Q: The target is thioredoxin-2 from Comamonadaceae, or possibly one domain of it, and the binder is an 85-residue minibinder.

Target sequence: MCCLADNGGGPLHLIHSTLNASATPETLRAAGDTLWVVCLCAEWCGACREYRPLFEQVARAHPRFRFAWVDIEDHAELADDFDVETFPTLLVADGSGTRFLGPVLPHAETLARMLGALQPAQAPSPEVQTLLGALAREPGTFEVA

Starting binder: SRTLRSLKDLFEGLENGADYSEIYEELREVRDQFRDDVESEEEREIFEGFDRFYQFFRRVYESHPGDYRKLRFLLKILILKIADQ

This is the structural model for those sequences.
């Protein structure tokens, strides 16, 4: 009999094998299939400097997603496979694929609206999945919030 | 500026199929001319940022000389950086 029903009743087994406790956003994020919201930016770009605090504000309001900031001067090898036309450039993706990749204006309201109405995922691409893997390996370097 | 115009000419050449070794040699000449043209501390700081990207370009070129996407990316970023000042 499977006990993955998660009905909130008392567990019959050890606590680490049951899901009686509420999952927090942090725990769900650590479980791995969480959507990433990534900003590709450069510090010399005025729009990027304007966007950073707004991006962080949106990140704090959406703890169910993982937000990352990637400075392409510091980490050009992570970004050099992307056809970036200008900055800031936003990537929204997970292991299932890419939901958005493109330039954005530095507006918190626009980002929040996009995250509330996500597009269907495109098929996964190697360069996006490689980037997401690198971000996950060094969260202290890239992750915001 | 002279540097920006030169970088745009290089980018156009790359888009039109110029030899990667020619692009690399010309980019080095652009870098050297920019360095020689520096007159202020502000210009020196801009040059140092340019030179950091030049070193990335050089490493990509030496490691993967046929990697058009990476070389194009770095050259585009140099153009955007110089134009934004």
């Amino acid at each position: 009999m499977c006990c993955l029903a998660d009905n909130g009743g008392g567990p019959l087994h050890l606590i680490h094998s049951t899901l009686n406790a509420s999952a927090t956003p942090e725990t769900l994020r650590a479980a791995g299939d969480t959507l990433w919201v990534v900003c590709l930016c450069a510090e010399w770009c005025g729009a990027c400097r304007e966007y950073r605090p707004l991006f962080e504000q949106v990140a704090r309001a959406h703890p169910r997603f993982r937000f990352a900031w990637v400075d392409i001067e510091d980490h050009a090898e992570l970004a050099d496979d992307f056809d970036v036309e200008t900055f800031p450039t936003l990537l929204v993706a997970d292991g299932s694929g890419t939901r958005f990749l493109g330039p954005v204006l530095p507006h918190a309201e626009t980002l929040a609206r996009m995250l509330g109405a996500l597009q269907p995922a495109q098929a996964p691409s190697p360069e996006v999945q490689t980037l997401l893997g690198a971000l996950a390996r060094e969260p202290g370097t890239f992750e915001v919030a | 500026s002279r540097t920006l115009r030169s970088l745009k000419d290089l980018f156009e050449g790359l888009e039109n199929g110029a030899d990667y070794s020619e692009i690399y040699e010309e980019l080095r000449e652009v870098r050297d001319q920019f360095r020689d043209d520096v007159e202020s501390e502000e210009e020196r700081e801009i040059f140092e940022g340019f030179d950091r990207f030049y070193q990335f370009f050089r490493r990509v070129y030496e490691s993967h000389p046929g990697d058009y996407r990476k070389l194009r990316f770095l050259l585009k970023i140099l153009i955007l950086k110089i134009a934004d000042q």

What is the site like?

A: It combines acidic residues, including Glu73, Asp80, Asp81, Asp83 and Glu85, with nonpolar ones: Trp44, Ile72 and Phe87 in loops, and Ala76 and Ala79 on a helix. The binder faces it with helices 3 and 4. All structures and binding changes here are computed rather than measured, reflecting how a model rates each variant's predicted interface.

Q: Each round edits the best design so far, the parent. What does K76L+D84N do to the starting binder?

A: Predicted binding is about the same, so the parent stays. On helix 4, Leu76 packs against target Glu85, with which the lysine forms a salt bridge. Asn84 keeps the aspartate's contact with target Trp44 and adds Cys2, while binder Asp67 comes near the like-charged target Asp81. Gains and losses may cancel, but the pair cannot show what either edit does alone.

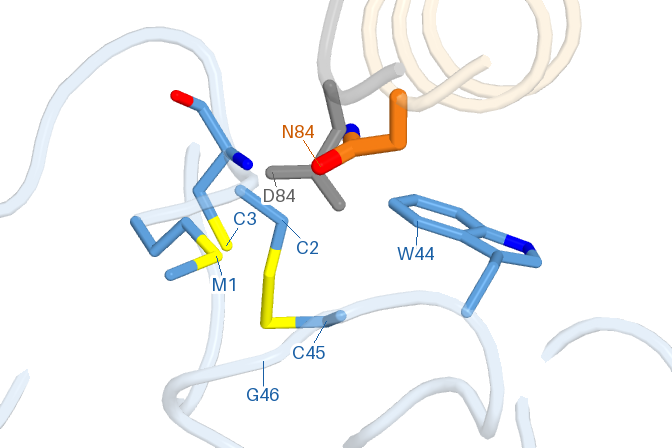
D84N near target Cys2 and Trp44, with the old side chain gray, the new one orange and target residues blue. Dashes in these pictures mark polar contacts in a single prediction; the description keeps to bonds found in a majority of the models.

Q: What about F73R, also on helix 4?

A: It is predicted to bind more weakly and is dropped. In the parent, Phe73 lies against target Ala79 and Asp80. The variant has no reliable placement, so its contacts are unknown, though a charged group may be a poor substitute for a ring resting on alanine.

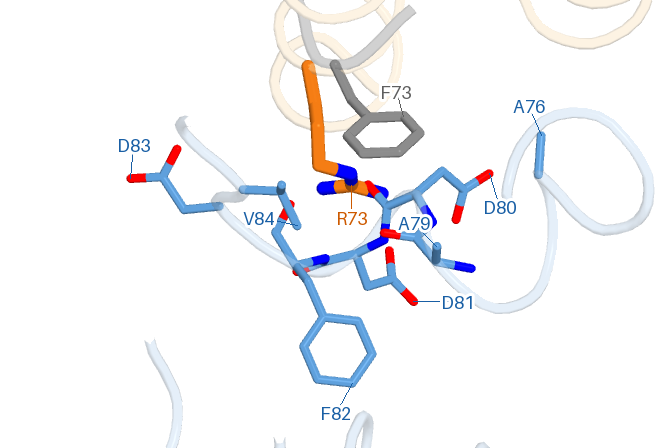
F73R, with the variant laid onto the parent's pose, near target Ala76, Ala79 and Asp80.

Q: And the same swap on helix 3, F53R?

A: The predicted effect is positive, and this becomes the parent. Arg53 packs against target Glu73 as the phenylalanine does, but adds a salt bridge, which probably suits that acidic neighbor better. Helix 4 adjusts too: binder Phe73 gains target Ile72, binder Ile77 trades target Phe87 for Glu73, and binder Lys81 loses its own bridge to Glu73.

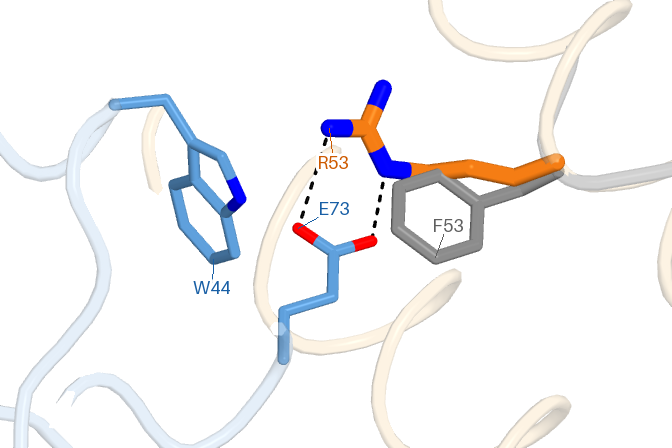
F53R, with the old binder laid onto the new pose, near target Trp44 and Glu73.

Q: How does L80F fare?

A: It is predicted to bind far worse, so the leucine stays. From helix 4, Leu80 rests against target Glu85 and Phe87. With phenylalanine there, the binder cannot be placed with confidence. Both side chains are hydrophobic, so the trouble may be the ring's size and rigid shape.

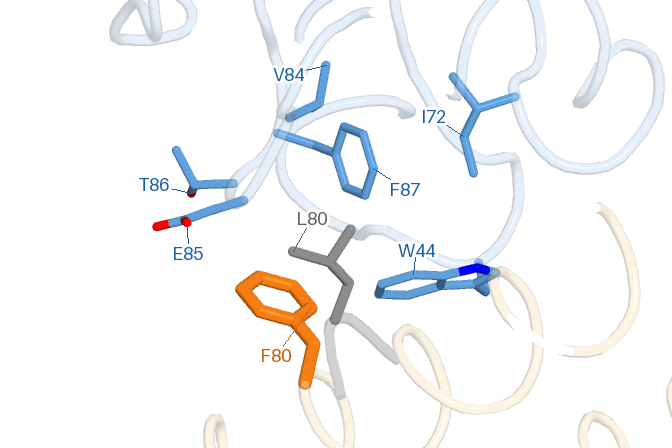
L80F among target Trp44, Glu85 and Phe87.

Q: What happens with F56R?

A: This variant is predicted to bind more tightly and is carried forward. Phe56, on helix 3, touches target Ala76 in the starting design but has no consistent partner in the parent. Arg56 forms a salt bridge with target Glu73, apparently putting an idle position to use alongside binder Arg53.

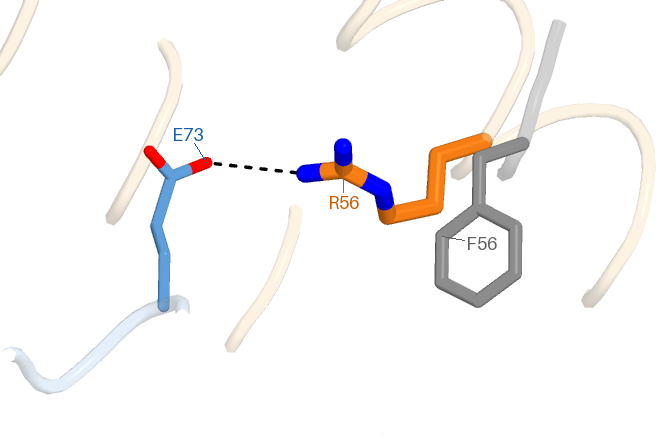
F56R beside target Glu73.

Q: Back on helix 4, what does K81F do?

A: It is predicted to bind better and becomes the parent. Lys81, no longer bridged to target Glu73, is left lying against target Trp44. Phe81 keeps that contact, and binder Leu80 now reaches the tryptophan as well. An aromatic ring is plausibly a better neighbor for the broad indole than an unpaired lysine.

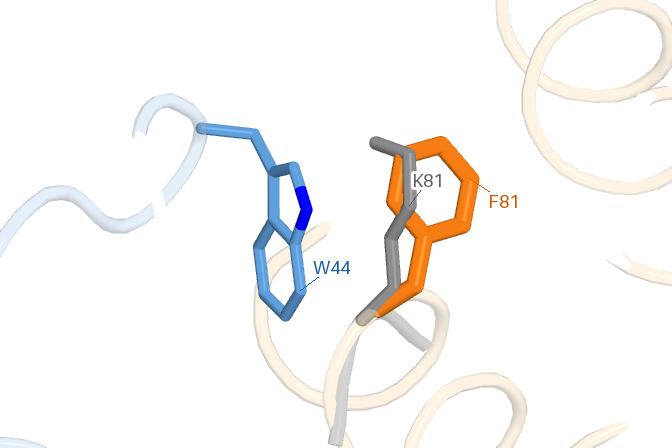
K81F beside target Trp44.

Q: And R69H?

A: Predicted binding is essentially unchanged, and Arg69 stays. This helix 4 arginine packs against target Asp80 and forms salt bridges with Asp80 and Asp81, whereas histidine only grazes Asp81. The contacts do not explain why the loss costs so little.

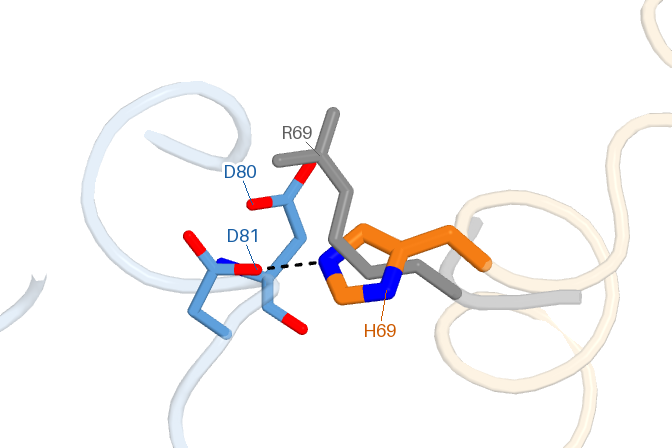
R69H near target Asp80 and Asp81.

Q: What comes of F73M?

A: The predicted effect is strongly negative, and the edit is discarded. The parent's Phe73 covers target Ile72, Ala76, Ala79 and Asp80. Methionine loses Ile72 and keeps the rest, suggesting that a flexible hydrophobic chain cannot cover this patch as a flat ring does.

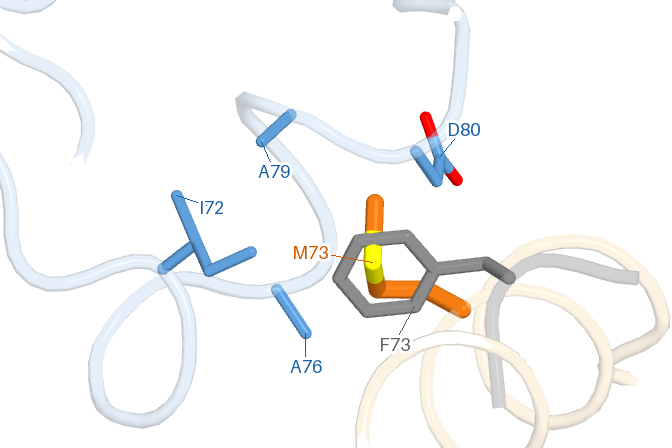
F73M against target Ile72, Ala76, Ala79 and Asp80.

Q: How does F73R behave on the current parent?

A: It is predicted to bind far more weakly, so Phe73 remains. Arg73 touches target Asp80 and hydrogen-bonds to the backbone of Phe82, but gives up Ile72, Ala76 and Ala79. Binder Arg69 also loses its packing and salt bridge with target Asp80. As with methionine, lost nonpolar coverage is the likely cost.

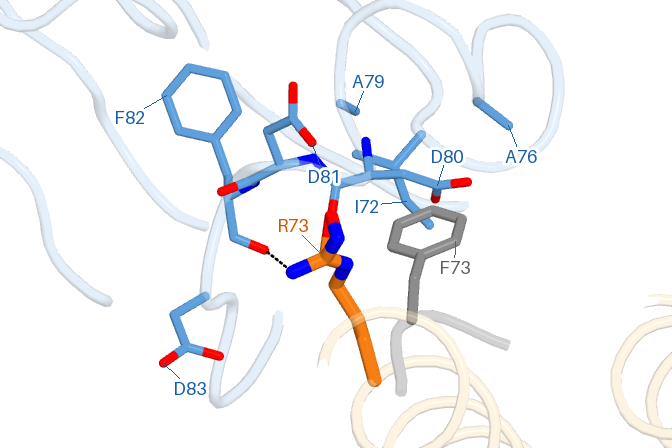
F73R among target Ile72, Ala76, Ala79, Asp80 and Phe82.

Q: What about I77Y+F81L, both on helix 4?

A: The pair is predicted to bind worse and is not kept. Tyr77 retains the isoleucine's contacts with target Ile72 and Glu73, adds Ala42 and Trp44, and hydrogen-bonds to Trp44 and Glu73. Leu81 meets target Trp44, as Phe81 does. Elsewhere, binder Arg53 gains a salt bridge to target Glu43, and binder Leu80 touches target Glu85. These gains do not account for the decline, and this round cannot assign it to either edit.

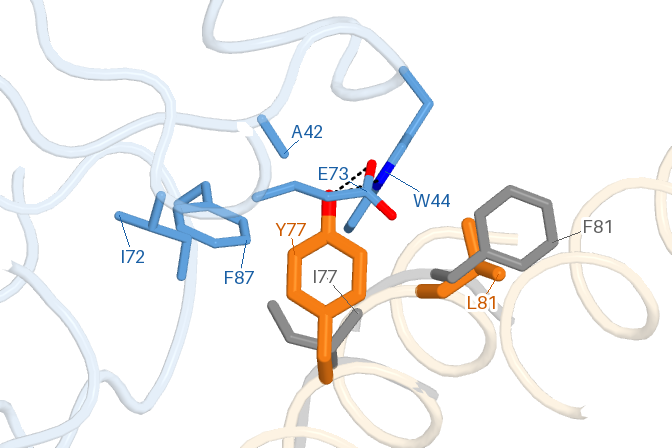
I77Y+F81L near target Ala42, Trp44, Ile72 and Glu73.

Q: And I77Y alone?

A: Its predicted effect is large and negative, so Ile77 stays. Tyr77 makes the same contacts and hydrogen bonds as in the pair, and also touches target Phe87. The tyrosine is therefore enough to cause a predicted loss despite its extra contacts. One possibility is crowding around target Trp44, partly relieved when the smaller leucine occupies binder position 81.

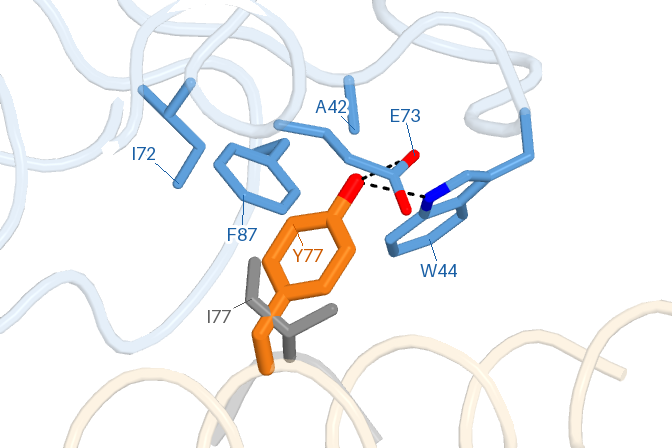
I77Y among target Ala42, Trp44, Ile72, Glu73 and Phe87.

Q: What does K76Q do?

A: The predicted effect is roughly neutral, and the parent stands. The salt bridge from Lys76 to target Glu85 gives way to a hydrogen bond from Gln76 to the backbone of target Val84. Binder Leu80 gains target Thr86, while binder Arg69 loses its bridge to target Asp80. One polar contact may be standing in for another.

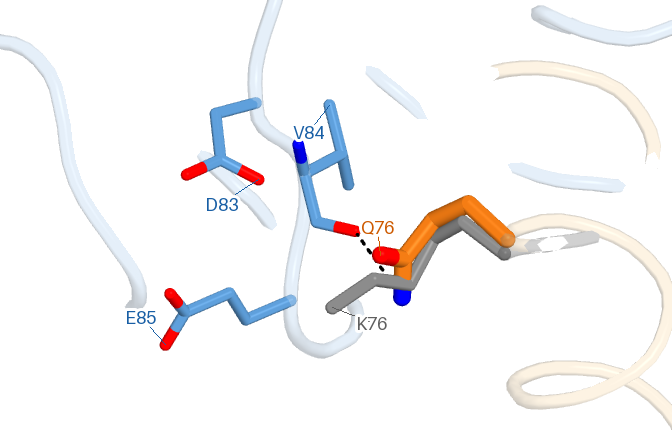
K76Q beside target Asp83, Val84 and Glu85.

Q: And K76L by itself?

A: This one is predicted to bind much more weakly and is set aside. Leu76 loses the bridge to target Glu85 and only brushes Asp83 and Val84. In the earlier, neutral K76L+D84N pair, leucine does pack against Glu85, though both the parent and position 84 differ there. Position 76 may need some firm contact with this loop, which leucine supplies only in certain settings.

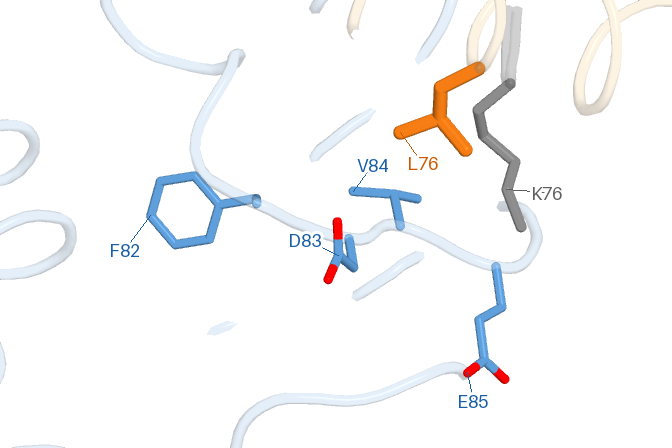
K76L near target Asp83, Val84 and Glu85.

Q: What about D84M, near the binder's end?

A: Predicted binding holds about level, so Asp84 is retained. The aspartate sits against target Trp44 and Cys45 and hydrogen-bonds to the backbone of Gly46. Methionine keeps Trp44 but exchanges the others for Thr86 and Phe87, and binder Lys76 loses its bridge to target Glu85. New packing may offset the lost polar contacts.

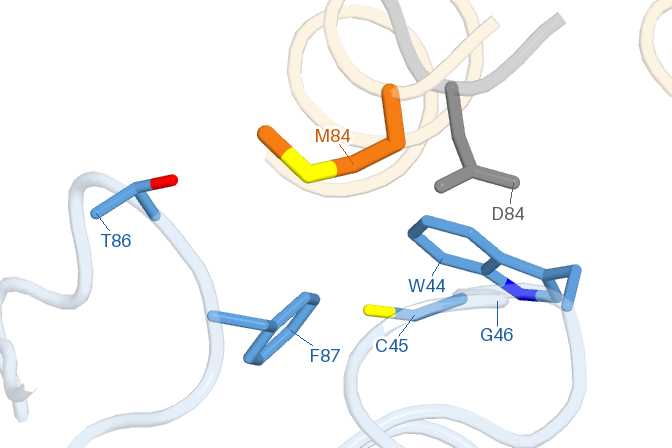
D84M among target Trp44, Cys45, Gly46, Thr86 and Phe87.

Q: How does R69Y+K76W turn out?

A: It is predicted to bind far worse, and neither edit is kept. The pair removes the side chains that bridge to target Asp80, Asp81 and Glu85, and the resulting pose is too uncertain to read. Lost charge or added bulk could be responsible, at either position.

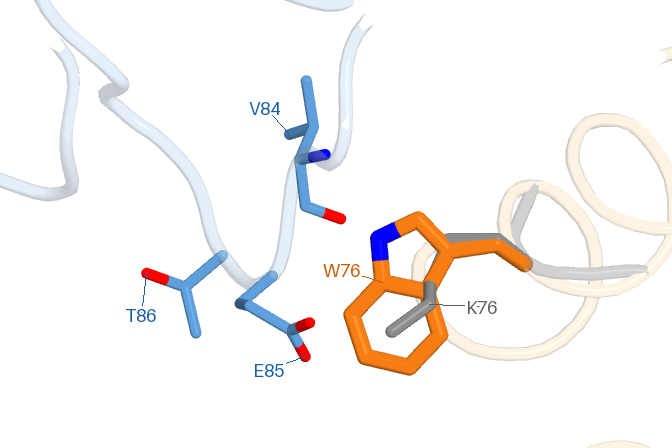
K76W, with the variant laid onto the parent's pose, near target Val84, Glu85 and Thr86.

Q: And K70R+K76R?

A: Together they are predicted to bind more tightly, giving a new parent. Lys70, on helix 4, has no stable partner before the edit, whereas Arg70 packs against target Ala76 and bridges to Asp80. Arg76 keeps the bridge to target Glu85, packs against it and adds a bridge to Asp83. Binder Leu80 also gains target Glu85. The charge is unchanged, so arginine's reach and broad hydrogen-bonding tip may be what helps, although neither edit can be credited alone.

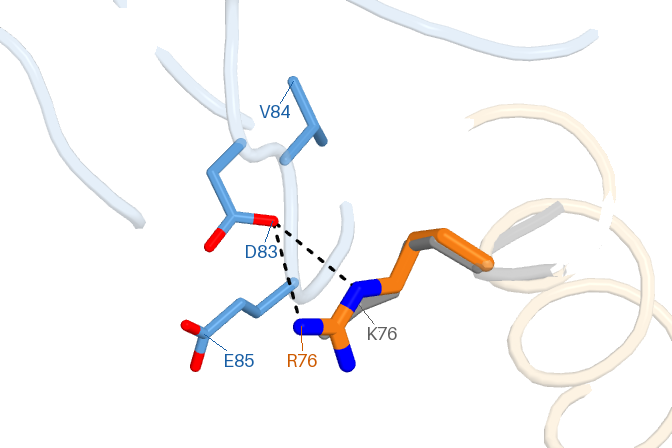
K76R beside target Asp83, Val84 and Glu85.

Q: Which design is best overall?

A: That latest parent, carrying F53R+F56R+K70R+K76R+K81F. It is predicted to bind far better than the start, and its interface is modelled with confidence.

Final binder: SRTLRSLKDLFEGLENGADYSEIYEELREVRDQFRDDVESEEEREIFEGFDRRYQRFRRVYESHPGDYRRLRFLLRILILFIADQ

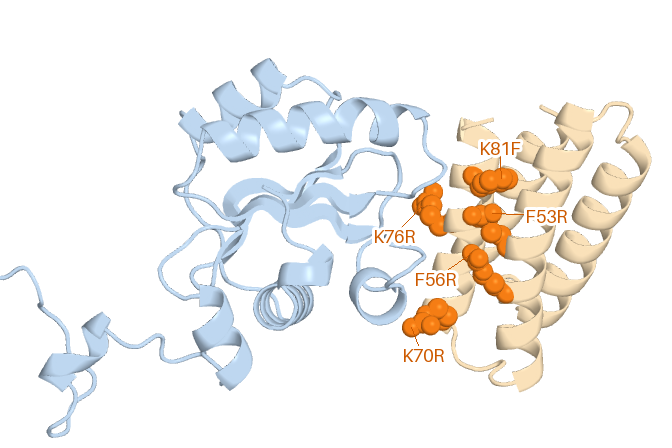
The whole final complex, with the target pale blue, the binder pale orange and side chains that differ from the start as orange spheres.

Q: So what does this target want from a binder?

A: The predictions favor a closely fitted hydrophobic strip on helix 4. Binder Phe73 covers target Ile72, Ala76 and Ala79, the compact Ile77 meets target Ile72 and Glu73, Leu80 lies against target Trp44 and the loop from Val84 to Phe87, and Phe81 rests on Trp44.

Around that strip, they favor arginines facing the target's acids: binder positions 53 and 56 toward Glu73, and 70 and 76, judged as a pair, toward Asp80, Asp83 and Glu85. Binder Arg69 and Arg72 also form salt bridges, though the former tolerates histidine and the latter is untested. Position 84 accepts aspartate or methionine.

The predictions argue against methionine or arginine in place of the ring at binder position 73, bulky aromatics at 77 or 80, leucine alone at 76, and aromatics at 69 and 76 together. Within the strip, fit appears to matter more than extra contacts.